# Fitting a nanobody to a tetratricopeptide repeat protein

A tyrosine in a loop between two helices marks this binding site, with leucine, valine and phenylalanine side chains nearby. It belongs to our target, a tetratricopeptide repeat-domain-containing protein from Aspergillaceae.

Target sequence: MNSTLQCSTQGGPAISIFELLCQNRSKLMSGPNHVSSIDSIIELGNWYADRGKLAEAEVLYQHALQGYRGALGQYAVSSLETLDSLGIIYSAANKPDEARRMLFSALEGKLKVFGAEHRSTLMTAHNIGKFYADQGENR

Starting binder, a 117-residue nanobody: QVQLVESGGGLVQAGDSLRLSCAASGRTSDIQYMGWFRQAPGKERERVASITVPGGVTDYADSVKGRFTISRDNAKRTLYLQMNTLKPEDTAVYYCAAEDWRGRIYWGQGTQVTVSS

A model of the two together, with the target as the first chain:
Amino acid sequence: MNSTLQCSTQGGPAISIFELLCQNRSKLMSGPNHVSSIDSIIELGNWYADRGKLAEAEVLYQHALQGYRGALGQYAVSSLETLDSLGIIYSAANKPDEARRMLFSALEGKLKVFGAEHRSTLMTAHNIGKFYADQGENR
Amino acid sequence: QVQLVESGGGLVQAGDSLRLSCAASGRTSDIQYMGWFRQAPGKERERVASITVPGGVTDYADSVKGRFTISRDNAKRTLYLQMNTLKPEDTAVYYCAAEDWRGRIYWGQGTQVTVSS
Repeated sequence: MNSTLQCSTQGGPAISIFELLCQNRSKLMSGPNHVSSIDSIIELGNWYADRGKLAEAEVLYQHALQGYRGALGQYAVSSLETLDSLGIIYSAANKPDEARRMLFSALEGKLKVFGAEHRSTLMTAHNIGKFYADQGENR
Repeated sequence: QVQLVESGGGLVQAGDSLRLSCAASGRTSDIQYMGWFRQAPGKERERVASITVPGGVTDYADSVKGRFTISRDNAKRTLYLQMNTLKPEDTAVYYCAAEDWRGRIYWGQGTQVTVSS
């Protein structure tokens, strides 16, 4: 009995986390007997991102980010990787202000957690460079 | 494989201090982030304090700022929590946790802290 999460078959123009979880409940409910974990929400976001459904991925990643920060803290590896993923999808969705904020927040945190020479930090730095190169080429 | 073993819990009076320790063993070279978490009966586990391994950057829950100090002995791979000015609401099982660069999290078994008025 799941009366607190009522599914709607009719979506509105805005994308909500509850509608996304409802639309995908068969994928989530076929997992373990426990409630959905933040990791499961990330995997669903990746699934949407891989299919170009960037608005859906954004909603899922934002929810996951809030969950990781609340549960583990702002410098947890999981929190920082989610910031990087958000930056990548905002860049692909042509939302440069949002992309910039996410990518630099990820870099700042990764410098503290991994250090400057770690592969994960270097990948975020690369993503920032590519973001700015793409911005300069749009003239 | 990382194992975490907490120690230093016990029964104390309000206003007292207590120091928790967490010994890490196994494949600890991959650990990038560590923290102390607590769970009171009937409540969800909450973050108390965290520290980044390479840089030593600390972060605290608002409820413990100024009273608790997290630190790490790099050579011994041991995490500490100094808890000063303890209050009855600090009563909980305290867990040590570590997160590797892949995001995998390892938990200790917990140590009980009970603060009586």

All structures and outcomes here are computed rather than measured, so real binding may differ. Numbering runs sequentially along each chain and follows no antibody scheme. Each variant is made from the best design so far, called the template.

## 1. Y33A+P54Y+D59H

Would Y33A+P54Y+D59H tighten or loosen the grip on the target?

Result: Loosen it greatly, the prediction says.

In the template, binder Tyr33 in CDR1 hydrogen-bonds to the backbone of target Leu72 and rests against target Tyr75 and Ala76. In CDR2, Pro54 meets target Val113 and Phe114, while Asp59 hydrogen-bonds to target Gln74. The variant cannot be placed reliably on the target, and no single edit can be blamed.

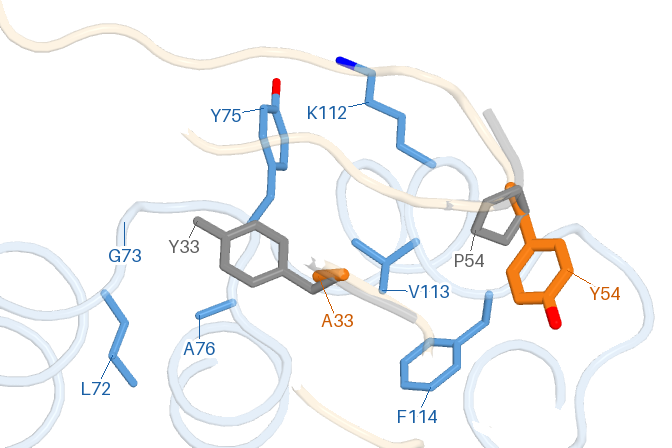
P54Y and Y33A overlaid on the template's pose near target Leu72, Tyr75 and Phe114, with old side chains gray, new ones orange and target residues blue. Only one of the repeated predictions is pictured each time, with dashes for its possible hydrogen bonds; the text follows the consensus of the predictions, so the two can differ.

## 2. G103A

Might the G103A variant be expected to bind more poorly?

Result: No; it should bind better.

Gly103 in CDR3 only grazes target Val77 and Ser78, whereas alanine sits against both. Its methyl group probably fills a small gap. G103A joins the template.

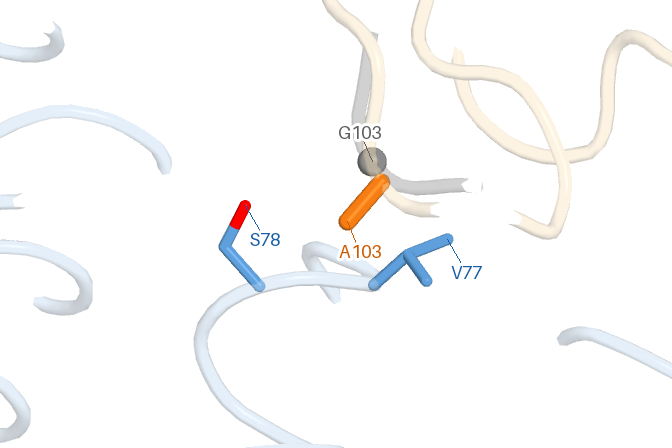
G103A beside target Val77 and Ser78.

## 3. T52D

Relative to the template, would T52D be expected to raise or lower binding?

Result: Lower it sharply, most likely.

Thr52 in CDR2 touches target Tyr75, Lys112 and Val113 and hydrogen-bonds to that lysine's backbone. With aspartate, no dependable complex emerges. A carboxylate is costly to bury, which may explain the loss.

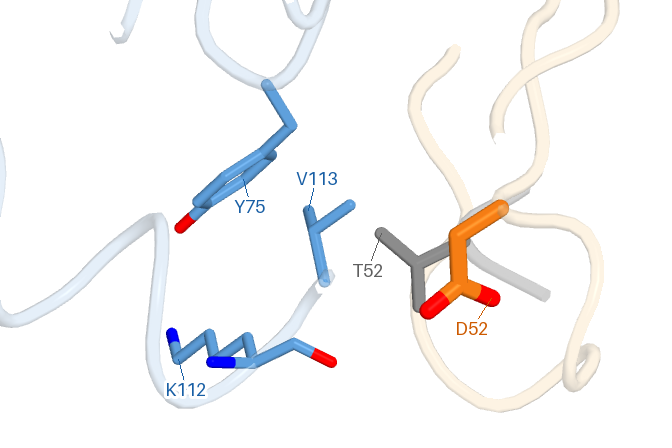
T52D among target Tyr75, Lys112 and Val113.

## 4. Y33T

Is Y33T likely to make the binder stickier?

Result: No, it is predicted to be far less sticky.

The binder's position becomes uncertain. Threonine keeps a hydroxyl but is probably too short to reach the backbone of target Leu72 or cover target Tyr75 and Ala76.

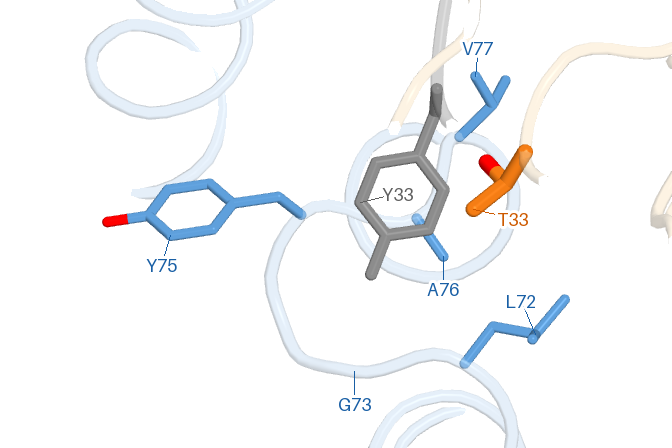
Y33T near target Leu72, Tyr75 and Ala76.

## 5. Y33S+T52Q+W101T

After Y33S+T52Q+W101T, does the binder attach better than before?

Result: No, it is expected to attach much less well.

Besides Tyr33 and Thr52, the binder gives up Trp101 in CDR3, whose broad ring lies against target Phe114 and His118. No convincing arrangement is found, and the three effects cannot be separated.

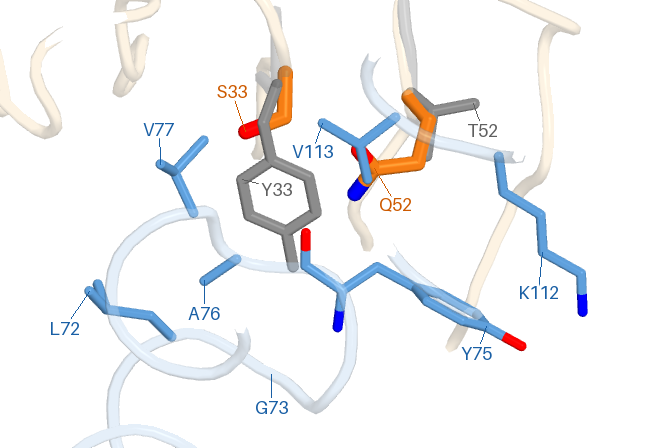
T52Q and Y33S overlaid on the template's pose near target Leu72, Tyr75 and Lys112.

## 6. P54Y+D59P+I105L

True or false: P54Y+D59P+I105L would cost the binder some binding.

Result: True, a large loss is predicted.

In the template, binder Pro54 meets target Val113, binder Asp59 bonds to target Gln74, and Ile105 in CDR3 touches target Leu72. The variant has no trustworthy pose. Proline at 59 cannot make aspartate's bond and might distort the backbone, but its effect is not isolated.

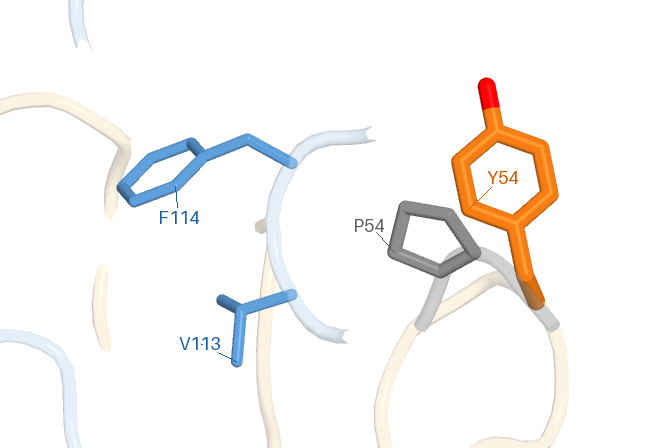
P54Y overlaid on the template's pose near target Val113 and Phe114.

## 7. T52F

Would T52F tighten or loosen the grip?

Result: Loosen it severely, according to the model.

No reliable complex forms in the prediction. A phenyl ring may be too bulky for threonine's place among target Tyr75, Lys112 and Val113. Together with T52D, this suggests a spot suited to something small and uncharged.

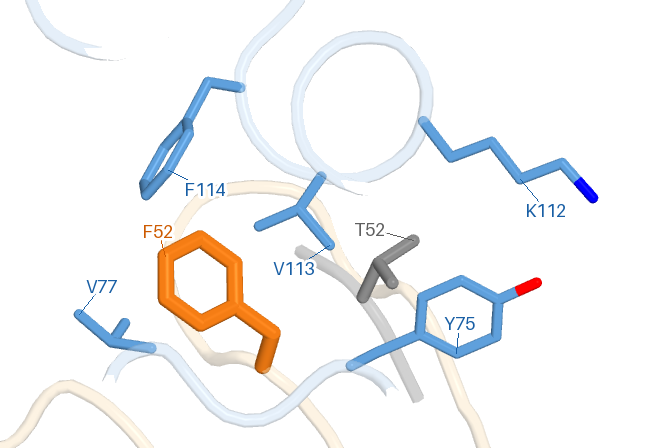
T52F among target Tyr75, Lys112 and Val113.

## 8. V57K+D59E

Might V57K+D59E be expected to bind more poorly?

Result: Yes, much poorer binding is expected.

Val57 in CDR2 leans on target Tyr75 and Lys112, so a lysine there could face a like charge. Glutamate at binder position 59 lengthens the side chain that bonded to target Gln74. With the pose uncertain, either edit could be responsible.

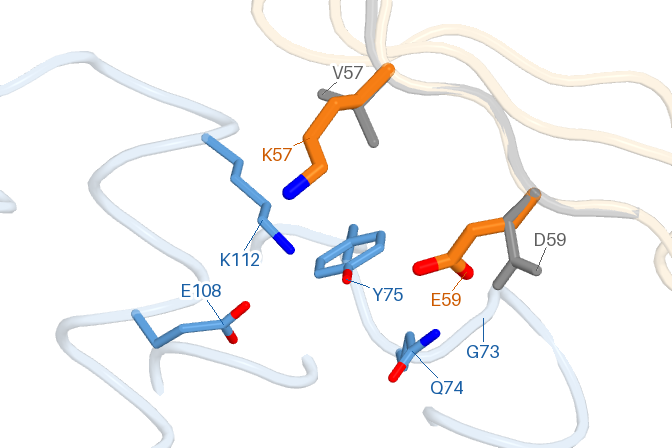
V57K and D59E overlaid on the template's pose near target Gln74, Tyr75 and Lys112.

## 9. Y33Q

Would Y33Q be expected to raise or lower binding?

Result: Lower it a great deal, most likely.

Glutamine can donate a hydrogen bond, yet the binder finds no settled position. Polarity alone apparently cannot replace the ring lying against target Tyr75 and Ala76.

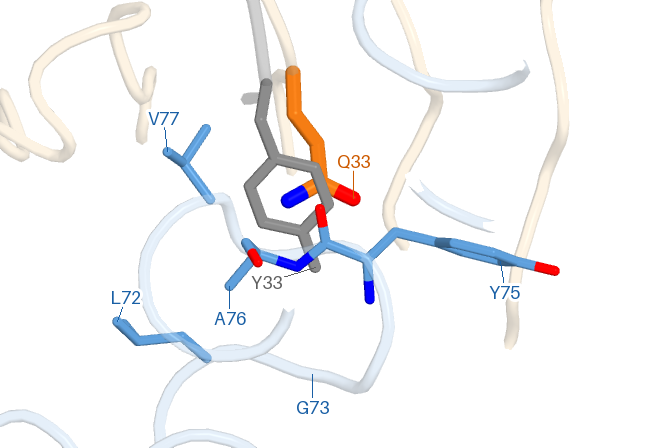
Y33Q near target Leu72, Tyr75 and Ala76.

## 10. D59Y

Is D59Y likely to make the binder stickier?

Result: No, far less sticky in the prediction.

This edit alone removes the aspartate that bonds to target Gln74 and leaves the pose unresolved. The lost bond, lost charge or added bulk could each matter.

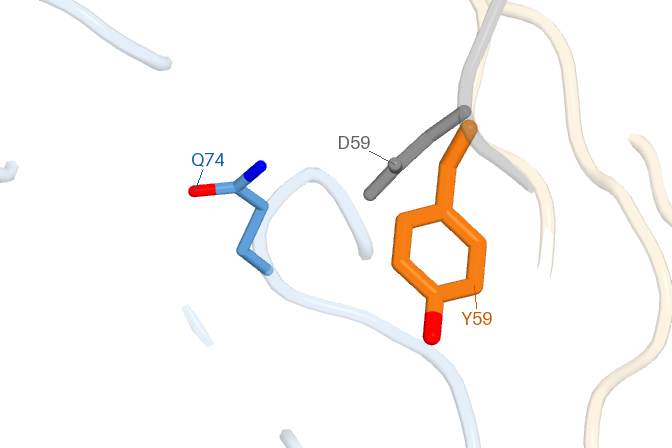
D59Y overlaid on the template's pose beside target Gln74.

## 11. V57I

After V57I, does the binder attach better?

Result: No, it should attach about as before.

Isoleucine keeps valine's contact with target Lys112 but not the one with target Tyr75. A slightly larger branched side chain seems tolerated, and the template keeps valine.

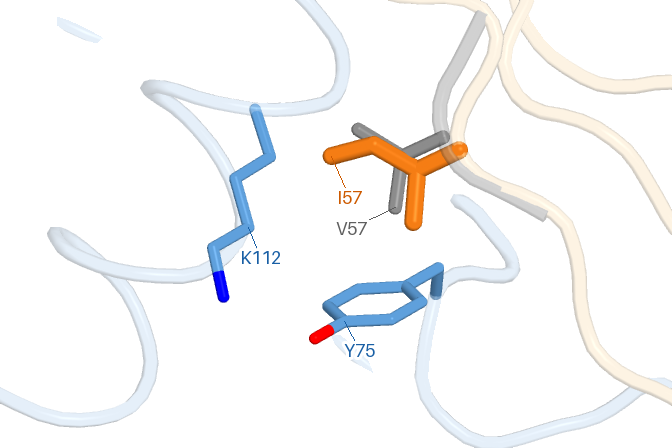
V57I beside target Tyr75 and Lys112.

## 12. P54R+V57I

True or false: P54R+V57I would cost the binder some binding.

Result: False; it is predicted to gain binding.

Where binder Pro54 touches only target Val113, arginine extends across target Val113, Phe114 and Gly115. Binder Ile57 meets target Tyr75 and Lys112. Elsewhere, binder Trp101 gains target Arg119, while binder Thr52 loses its contacts with target Lys112 and Val113, hydrogen bond included.

Since V57I alone changes little, arginine's reach is the likelier cause, though the edits may cooperate. Both join the template.

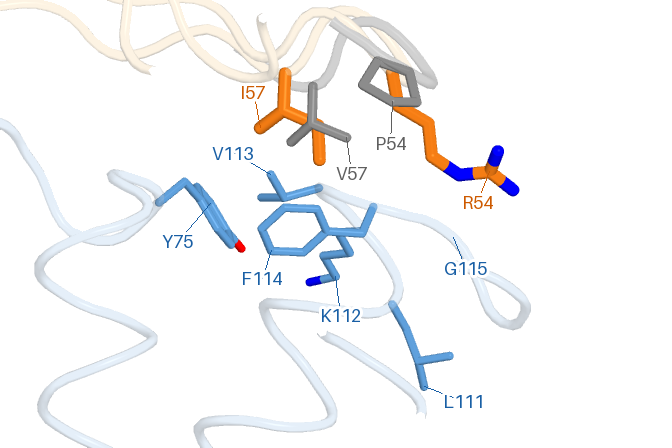
P54R and V57I near target Tyr75, Lys112, Val113, Phe114 and Gly115.

## 13. Q32A+E99Q+I105L

Would Q32A+E99Q+I105L tighten or loosen the grip?

Result: Tighten it, the prediction says.

Ala32 in CDR1 retains glutamine's contact with target Phe114. Gln99 in CDR3 sheds a charge and a contact with target Ala76, but keeps hydrogen bonds to the backbone of target Val77 and Ser78 and to that serine's side chain. Binder Leu105 settles against target Val35 and Leu72, whereas isoleucine by now only brushes the latter.

In the binder's framework, Phe37 and Arg45 gain target Pro32 and Glu44 bonds to target Asn33, although Ala103 in CDR3 loses target Ser78. The wider footprint may explain the gain, with no edit individually credited. All three join the template.

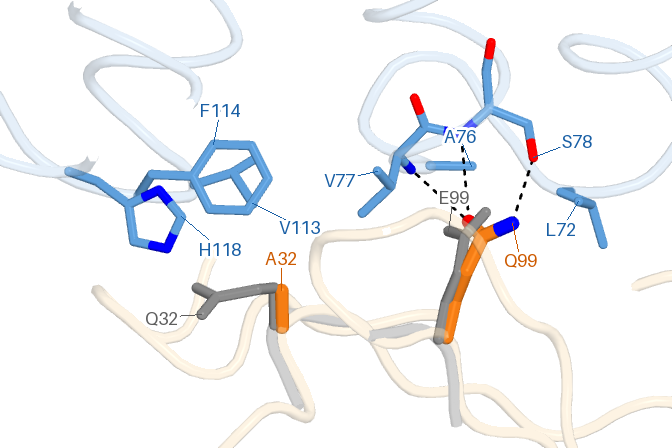
E99Q and Q32A near target Val77, Ser78 and Phe114.

## 14. Q99Y+D100N+A103N

Might Q99Y+D100N+A103N be expected to bind more poorly?

Result: Yes, far poorer binding is expected.

All three CDR3 positions face target Val77, though Asp100 hardly reaches it. No credible pose remains. Tyrosine may disrupt the hydrogen bonds of binder Gln99, and asparagine may crowd the space binder Ala103 fills.

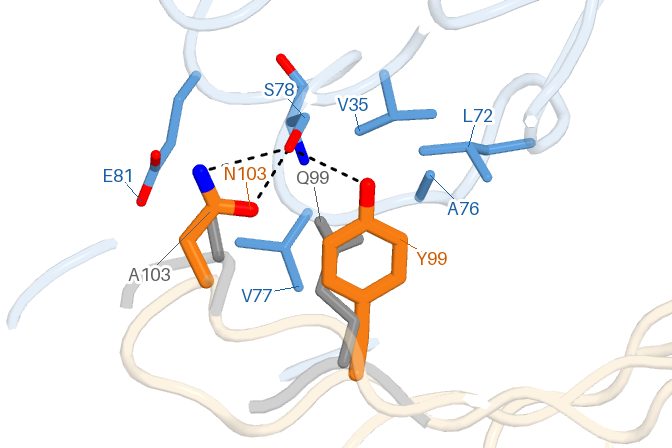
Q99Y and A103N near target Ala76, Val77 and Ser78.

## 15. Y33K+D100G

Would Y33K+D100G be expected to raise or lower binding?

Result: Lower it substantially, most likely.

Binder Lys33 bonds to the backbone of target Leu72 and Gln74 and touches target Tyr75, but loses tyrosine's packing against target Leu72 and Ala76. Binder Gly100, like aspartate, only skims target Val77. Hydrogen bonds to target Asn33 and the target Ser78 backbone disappear. The missing ring or a floppier CDR3 could outweigh the new bonds.

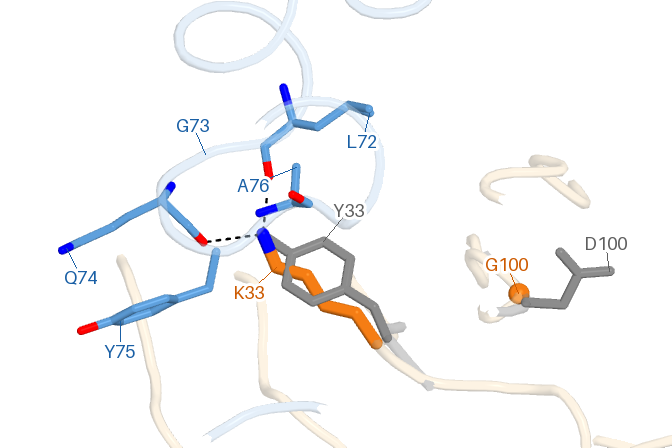
Y33K and D100G with target Leu72, Gln74 and Tyr75.

## 16. Y33L

Is Y33L likely to make the binder stickier?

Result: No, it is modelled as less sticky.

Leucine still covers target Tyr75 and Ala76 but neither bonds to nor presses against target Leu72. The bonds to target Asn33 and the target Ser78 backbone also vanish. A hydrophobic side chain seems to do only part of tyrosine's job.

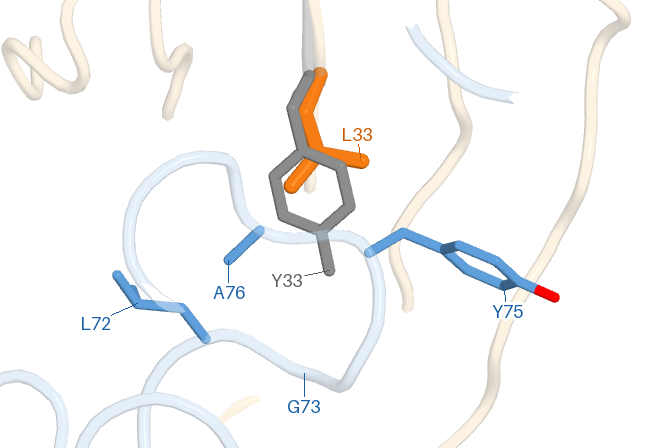
Y33L near target Leu72, Tyr75 and Ala76.

## 17. Y33L+I57V+R102L

After Y33L+I57V+R102L, does the binder attach better?

Result: No, it is predicted to attach much less well.

Binder Leu33 again loses target Leu72, while binder Val57 keeps target Tyr75 and Lys112. Neither arginine nor leucine at CDR3 position 102 touches the target consistently. CDR2 contacts shift, with Arg54 losing target Val113 and Asp59 regaining target Gln74. The drop exceeds that of Y33L alone, implicating one or both added edits, but the contacts do not clearly explain why.

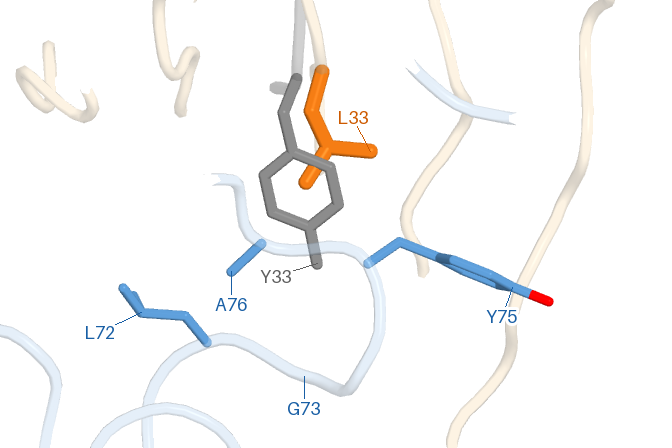
Y33L beside target Leu72, Gly73, Tyr75 and Ala76.

## The final design

The best design is variant 13, carrying Q32A+P54R+V57I+E99Q+G103A+I105L. It is predicted to bind far better than the start, with a confidently modelled interface.

Final sequence: QVQLVESGGGLVQAGDSLRLSCAASGRTSDIAYMGWFRQAPGKERERVASITVRGGITDYADSVKGRFTISRDNAKRTLYLQMNTLKPEDTAVYYCAAQDWRARLYWGQGTQVTVSS

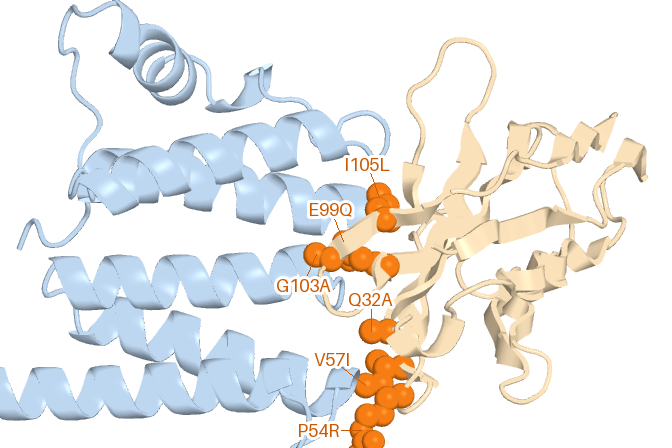
The whole final complex, with the target pale blue, the binder pale orange and side chains that differ from the start as orange spheres.

## What this target wants from a binder

The predictions favor tyrosine at binder position 33, combining packing around target Tyr75 with a hydrogen bond to the target Leu72 backbone. In CDR2, they favor small, neutral Thr52, a branched hydrophobic residue at 57, and probably the long Arg54 across target Val113 to Gly115.

In CDR3, the favored design uses Gln99 to hydrogen-bond with target Val77 and Ser78, with little Ala103 alongside. Binder Trp101 covers target Phe114, His118 and Arg119, and binder Leu105 meets target Val35 and Leu72. Of these, only Ala103 is tested alone. Framework contacts around target Pro32 and Asn33 extend the interface.

The predictions argue against replacing binder Tyr33, putting an acid or a large ring at 52, or exchanging binder Asp59 for tyrosine. More tentatively, they discourage lysine at 57 and extra bulk at 99 and 103.